# Designing a nanobody against a Seohaeicola aldehyde-activating protein

The target was the aldehyde-activating protein of Seohaeicola zhoushanensis, possibly a single domain of it.

Target sequence: MRFTLRDAPESFGACHCTICQRISGGVNLSFNVEAAQIEITGLDAVRSYRSSEWAERSFCGTCGANLWYRSVTPSDAPHGYSIAFGALDDKSGMVFAKEICVETKPAAYAFAGTHPRLTSEEAFA

Starting nanobody, numbered sequentially rather than by an antibody scheme: QVQLQESGGGLVQAGGSLRLSCAASGNSISGSSMGWYRQAPGKEREFVAAIAGNGRTLYADSVKGRFTISRDNAKNTVYLQMNSLKPEDTAVYYCASFFYDYWGQGTQVTVSS

All structures and binding changes here were computed from predicted interfaces, not measured.

## 1. S32W

Under the S32W edit in CDR1, interaction with the target was predicted to be unaffected. Neither the small serine nor the large tryptophan made a steady contact, so the added bulk apparently had nothing to rest against. A few contacts came and went elsewhere, and the starting sequence remained the working design.

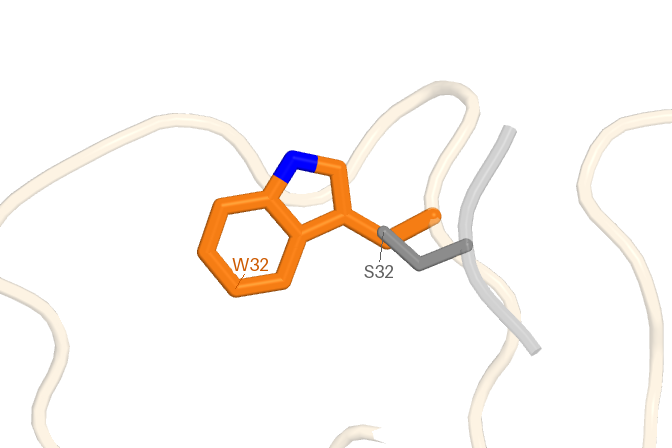
S32W is shown with no target residue near enough to draw; close-ups show the old side chain in gray, the new in orange and target residues in blue. Here and below, any dashes link polar atoms that lie close in one sampled model; the text follows the consensus of the predictions, so the two can differ.

## 2. R56H

In this model, R56H in CDR2 appeared to leave the binder worse at binding the target. Arginine had packed against target E122 and formed a salt bridge with it, whereas the histidine variant could not be placed reliably. Histidine is shorter and mostly uncharged at neutral pH, which probably made it a poor partner for the glutamate. R56 stayed.

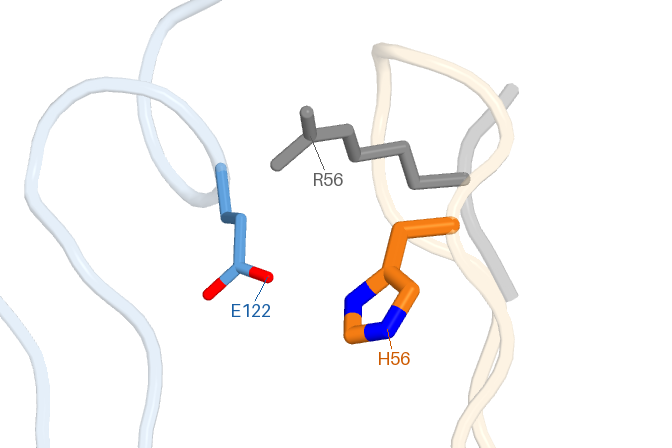
R56H is shown with target E122.

## 3. Y100N

With Y100N in CDR3, predicted binding improved. Tyrosine had lain against target E34, while asparagine only grazed target S11. Elsewhere, binder A50 and L58 gained packing on target P116 and binder Y102 on target A8, while binder Q1 lost a backbone hydrogen bond to target E34.

The new side chain's own contacts did not explain the gain. Removing the aromatic ring may have let the rest of the binder settle better. Y100N entered the working design.

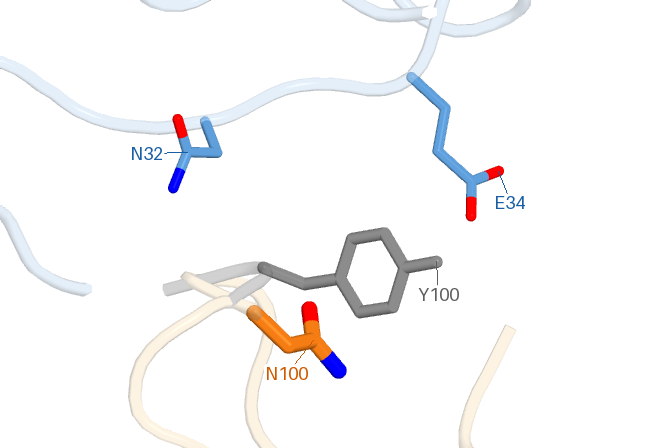
Y100N is shown with target N32 and E34.

## 4. L58E

The modelled interaction made by the L58E variant gained strength over the working design. Glutamate at this CDR2 position preserved leucine's packing on target P116 and added a hydrogen bond to the backbone of target R117. Binder R56 also recovered packing on target E122, though binder W103 lost a backbone hydrogen bond to target E10.

Glutamate probably suited the site because its carbon stem can rest on a proline while its carboxylate accepts a hydrogen bond, which leucine's side chain cannot do. L58E was carried forward.

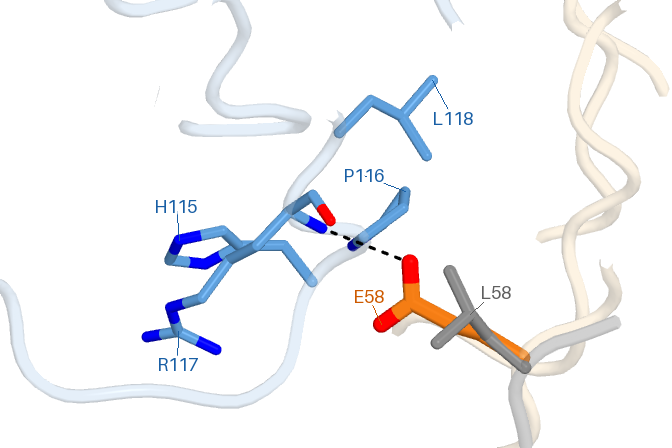
L58E is shown with target H115, P116, R117 and L118.

## 5. F98L

Under the F98L edit in CDR3, interaction with the target was predicted to be favored. Phenylalanine had packed on target K98, P116 and L118. Leucine packed only on P116, but retained the backbone hydrogen bond to K98. Nearby, binder F99 gained packing on target I100 and binder Y102 a hydrogen bond to target E34, while some contacts with target D7, E10 and S11 disappeared.

A smaller hydrophobic side chain may have fitted more comfortably and let its neighbor reach the target. F98L joined the working design.

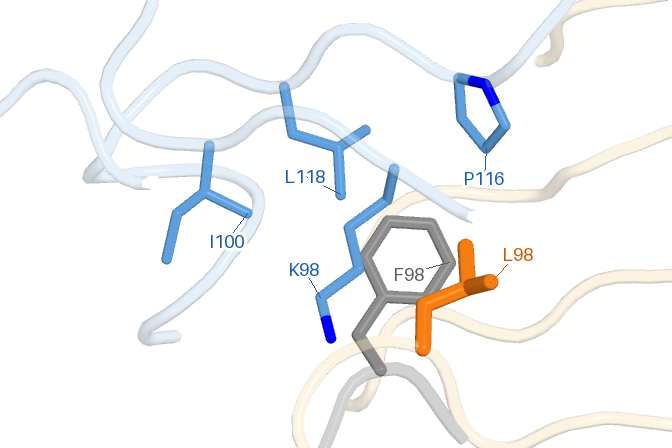
F98L is shown with target K98, I100, P116 and L118.

## 6. Y102R

In this model, Y102R in CDR3 appeared to leave the binder no better or worse at binding. Tyrosine had packed on target E34 and hydrogen-bonded to it. Arginine, despite its positive charge, formed no salt bridge there and merely brushed target Q37. Packing of binder F99 on target I100 and binder W103 on target E10 also lapsed, with no clear cost. Y102 was retained.

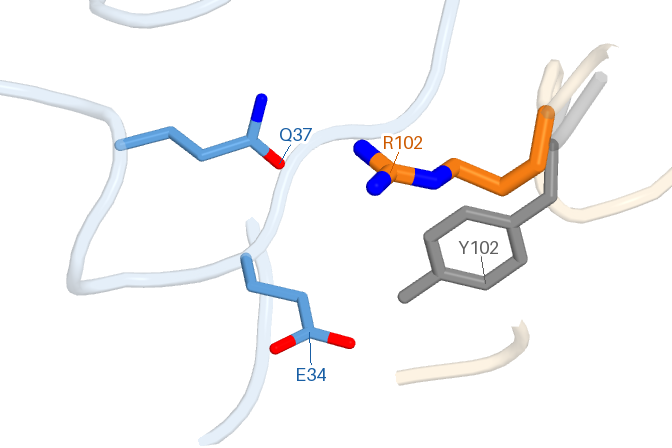
Y102R is shown with target E34 and Q37.

## 7. L98Y

With L98Y, predicted binding weakened sharply. Leucine had provided packing on target P116 and a backbone hydrogen bond to target K98, but the tyrosine variant had no dependable bound arrangement. Size alone was an unlikely cause, since phenylalanine had been accommodated earlier. Tyrosine's extra hydroxyl may have crowded the site or been buried without a partner. L98 stayed.

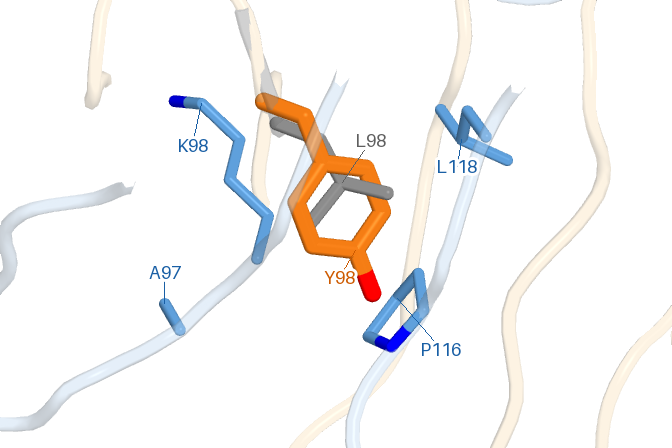
L98Y is shown with target A97, K98, P116 and L118.

## 8. D101N

The computed interaction made by the D101N variant lost strength against the working design. This CDR3 aspartate had hydrogen-bonded to target S11 and N32, including the N32 backbone, and formed a salt bridge with target K98. Asparagine kept only the bond to S11. The two side chains are nearly the same shape, so the loss pointed to a need for the charged carboxylate and its two accepting oxygens. D101 was kept.

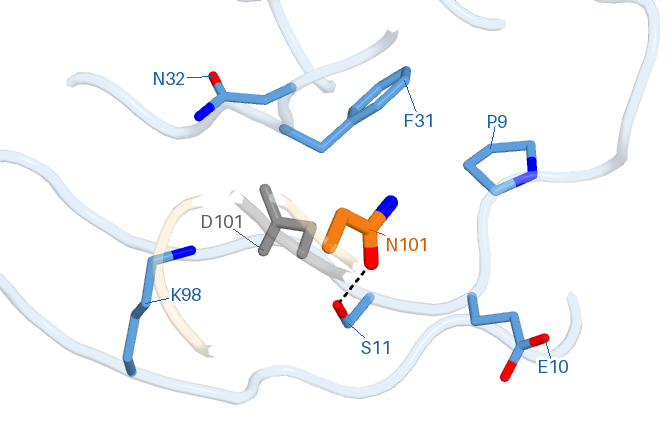
D101N is shown with target P9, E10, S11, F31, N32 and K98.

## 9. L98A

Under the L98A edit, interaction with the target was predicted to be strongly disfavored. The model found no convincing placement for the variant, so its contacts could not be compared. Alanine's methyl group was probably too short to replace leucine against target P116. Together, the variants at binder position 98 suggested a site that needed filling with a nonpolar side chain of moderate size. Leucine remained.

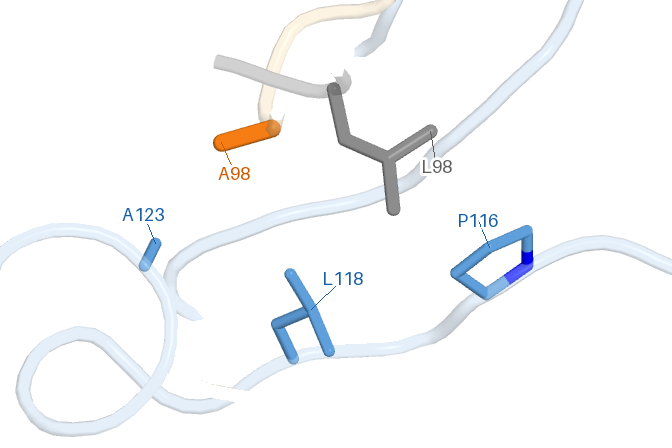
L98A is shown with target P116, L118 and A123.

## 10. R56K

In this model, R56K appeared to leave the binder worse at binding the target. Lysine preserved both the packing and the salt bridge with target E122, but lost a hydrogen bond that arginine by then made to the backbone of target R117. Positive charge alone therefore seemed insufficient. Arginine's broad guanidinium group can serve two partners at once, which lysine and histidine do less readily. R56 was retained.

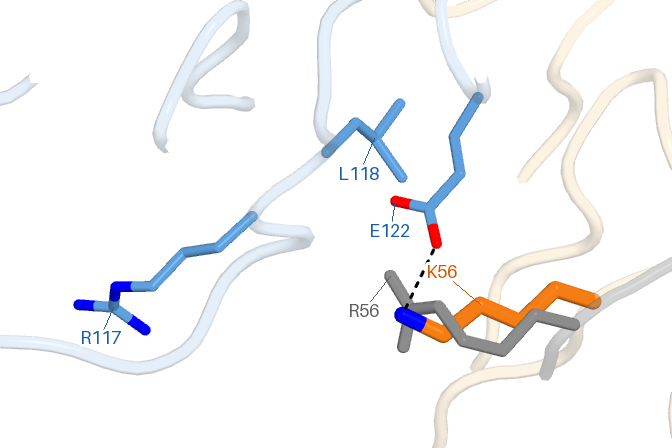
R56K is shown with target R117, L118 and E122.

## 11. A52Y

With A52Y in CDR2, predicted binding fell steeply. Alanine had sat against target E122, whereas tyrosine lay on target P116 and L118. Binder A50 and E58 both lost their packing on P116, and binder R56 lost its packing on E122. The large ring apparently won its own contacts by displacing its neighbors. The working design kept A52.

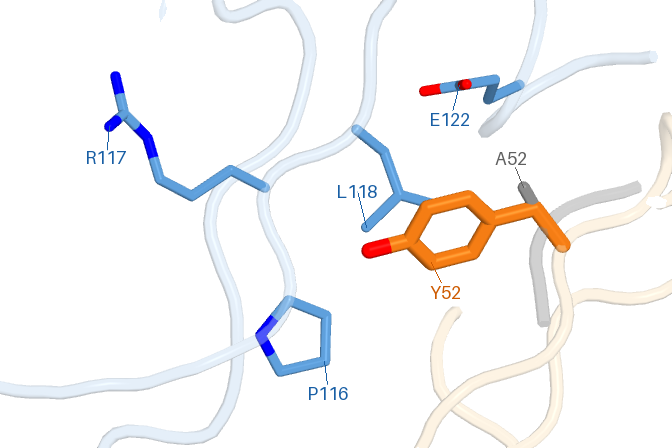
A52Y is shown with target P116, R117, L118 and E122.

## 12. N100R

The modelled interaction made by the N100R variant kept the strength of the working design. Asparagine had been only lightly touching target N32, and arginine formed a salt bridge with target E34. The new pair brought no clear benefit, perhaps because ordering a flexible side chain and stripping water from two charges offset the attraction. N100 stayed.

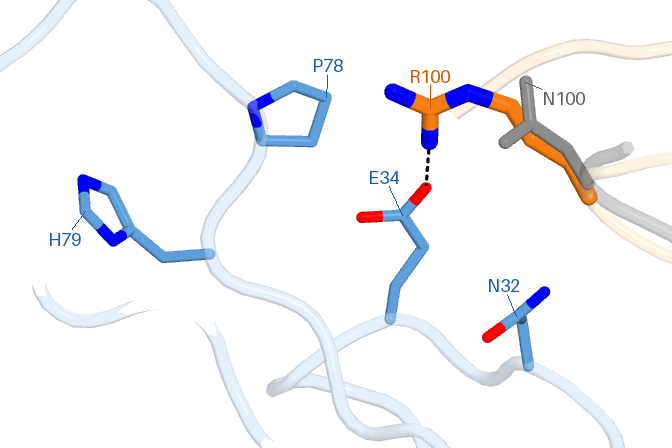
N100R is shown with target N32, E34, P78 and H79.

## 13. Y102N

Under the Y102N edit, interaction with the target was predicted to be essentially unchanged. Tyrosine's packing and hydrogen bond with target E34 vanished, and asparagine found no lasting contact. As with arginine at this position, the result suggested that those contacts contributed little. Y102 remained in the working design.

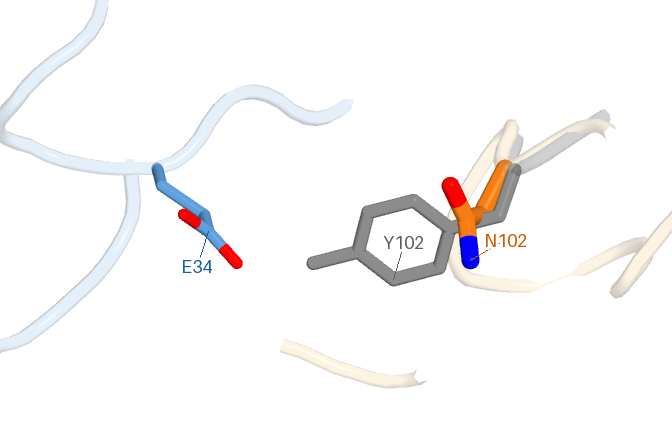
Y102N is shown with target E34.

## 14. F99M

In this model, F99M in CDR3 appeared to leave the binder better at binding the target. Methionine kept phenylalanine's backbone hydrogen bond to target N32 and its packing on target I100 and F124, and it also reached target A123. A flexible hydrophobic chain could probably follow this nonpolar surface more closely than a rigid ring. F99M was carried forward.

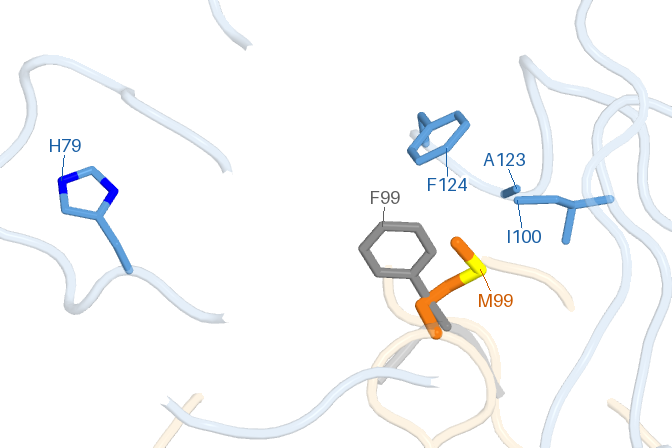
F99M is shown with target H79, I100, A123 and F124.

## 15. S33N

With S33N in CDR1, predicted binding held steady. Both side chains hydrogen-bonded to the backbone of target E122, and asparagine added packing on target L118. However, binder R56 lost packing on E122 and binder M99 on target F124, which may have canceled the gain. S33 was kept.

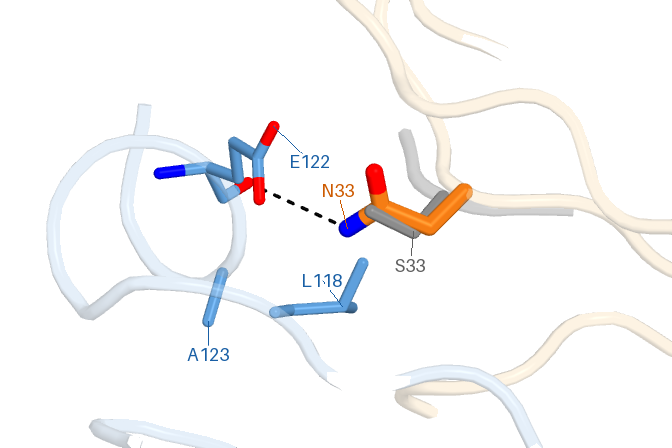
S33N is shown with target L118, E122 and A123.

## 16. G31D

The computed interaction made by the G31D variant matched the working design in strength. Glycine and aspartate at this CDR1 position each made only glancing contact with target A125, so the added charge seemed to find no partner. G31 stayed.

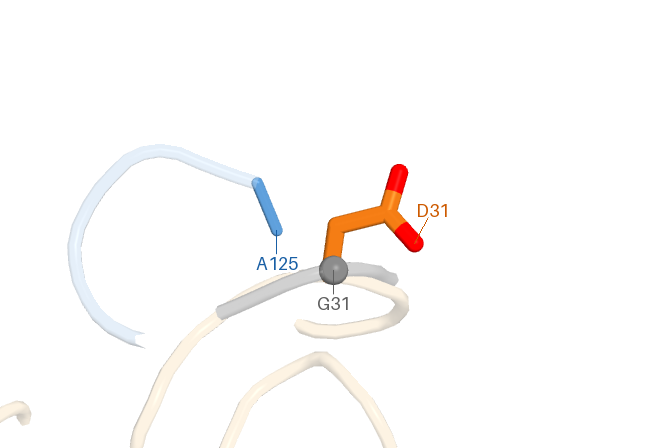
G31D is shown with target A125.

## 17. N100S

Under the N100S edit, interaction with the target was predicted to be unaffected. Serine, like asparagine, just skimmed target N32. With asparagine, arginine and serine performing alike, the earlier gain at this position probably came from removing tyrosine. N100 was retained.

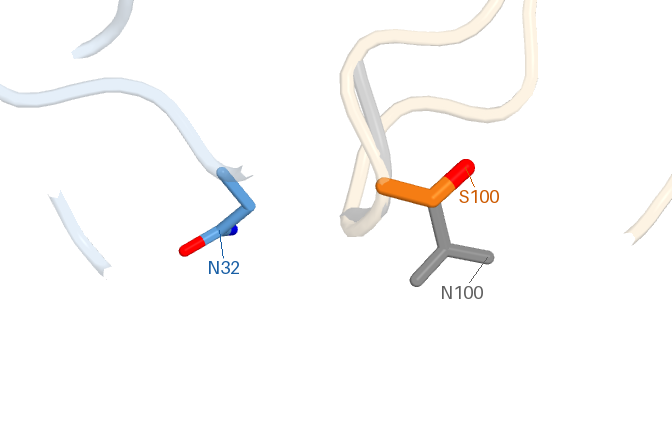
N100S is shown with target N32.

## The final design

The best design combined L58E + F98L + F99M + Y100N. Its interface was modelled with confidence, and it was predicted to bind far better than the starting nanobody.

Final sequence: QVQLQESGGGLVQAGGSLRLSCAASGNSISGSSMGWYRQAPGKEREFVAAIAGNGRTEYADSVKGRFTISRDNAKNTVYLQMNSLKPEDTAVYYCASLMNDYWGQGTQVTVSS

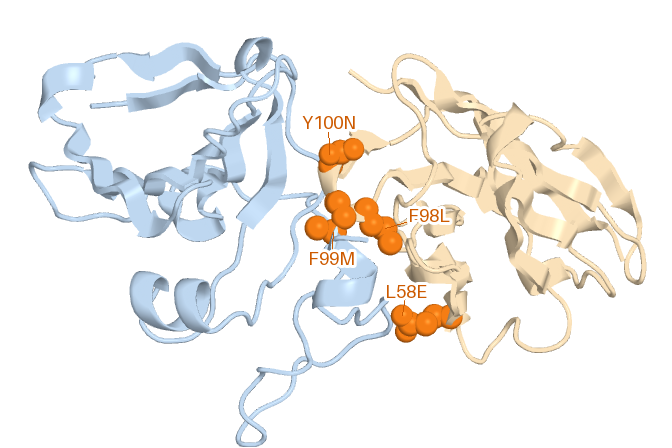
The whole final complex is shown with the target in pale blue, the binder in pale orange and the side chains that differ from the start as orange spheres.

## What the predictions favored

In CDR3, the predictions favored a medium-sized hydrophobic residue at binder position 98, with leucine against target P116, and a flexible one at 99, with methionine against target I100, A123 and F124. Position 101 called for aspartate, linking target S11, N32 and K98.

In CDR2, they favored a small residue at 52, arginine at 56 to engage both target E122 and the R117 backbone, and glutamate at 58 to combine packing on target P116 with a bond to that same backbone.

The binder's framework supplied further contacts that no trial tested: Y37 with target A97, R45 with target E10 and V95, F47 with target T114 to P116, and W103 with target E10 and S11. Binder positions 31, 32, 33 and 102 tolerated the substitutions tried, and 100 accepted several polar side chains.

The choices to avoid in the binder were tyrosine at 52, 98 or 100, alanine at 98, histidine or lysine at 56, and loss of the charge at 101. Overall, the predictions favored side chains that fitted without displacing their neighbors, and an extra contact alone did not guarantee a gain.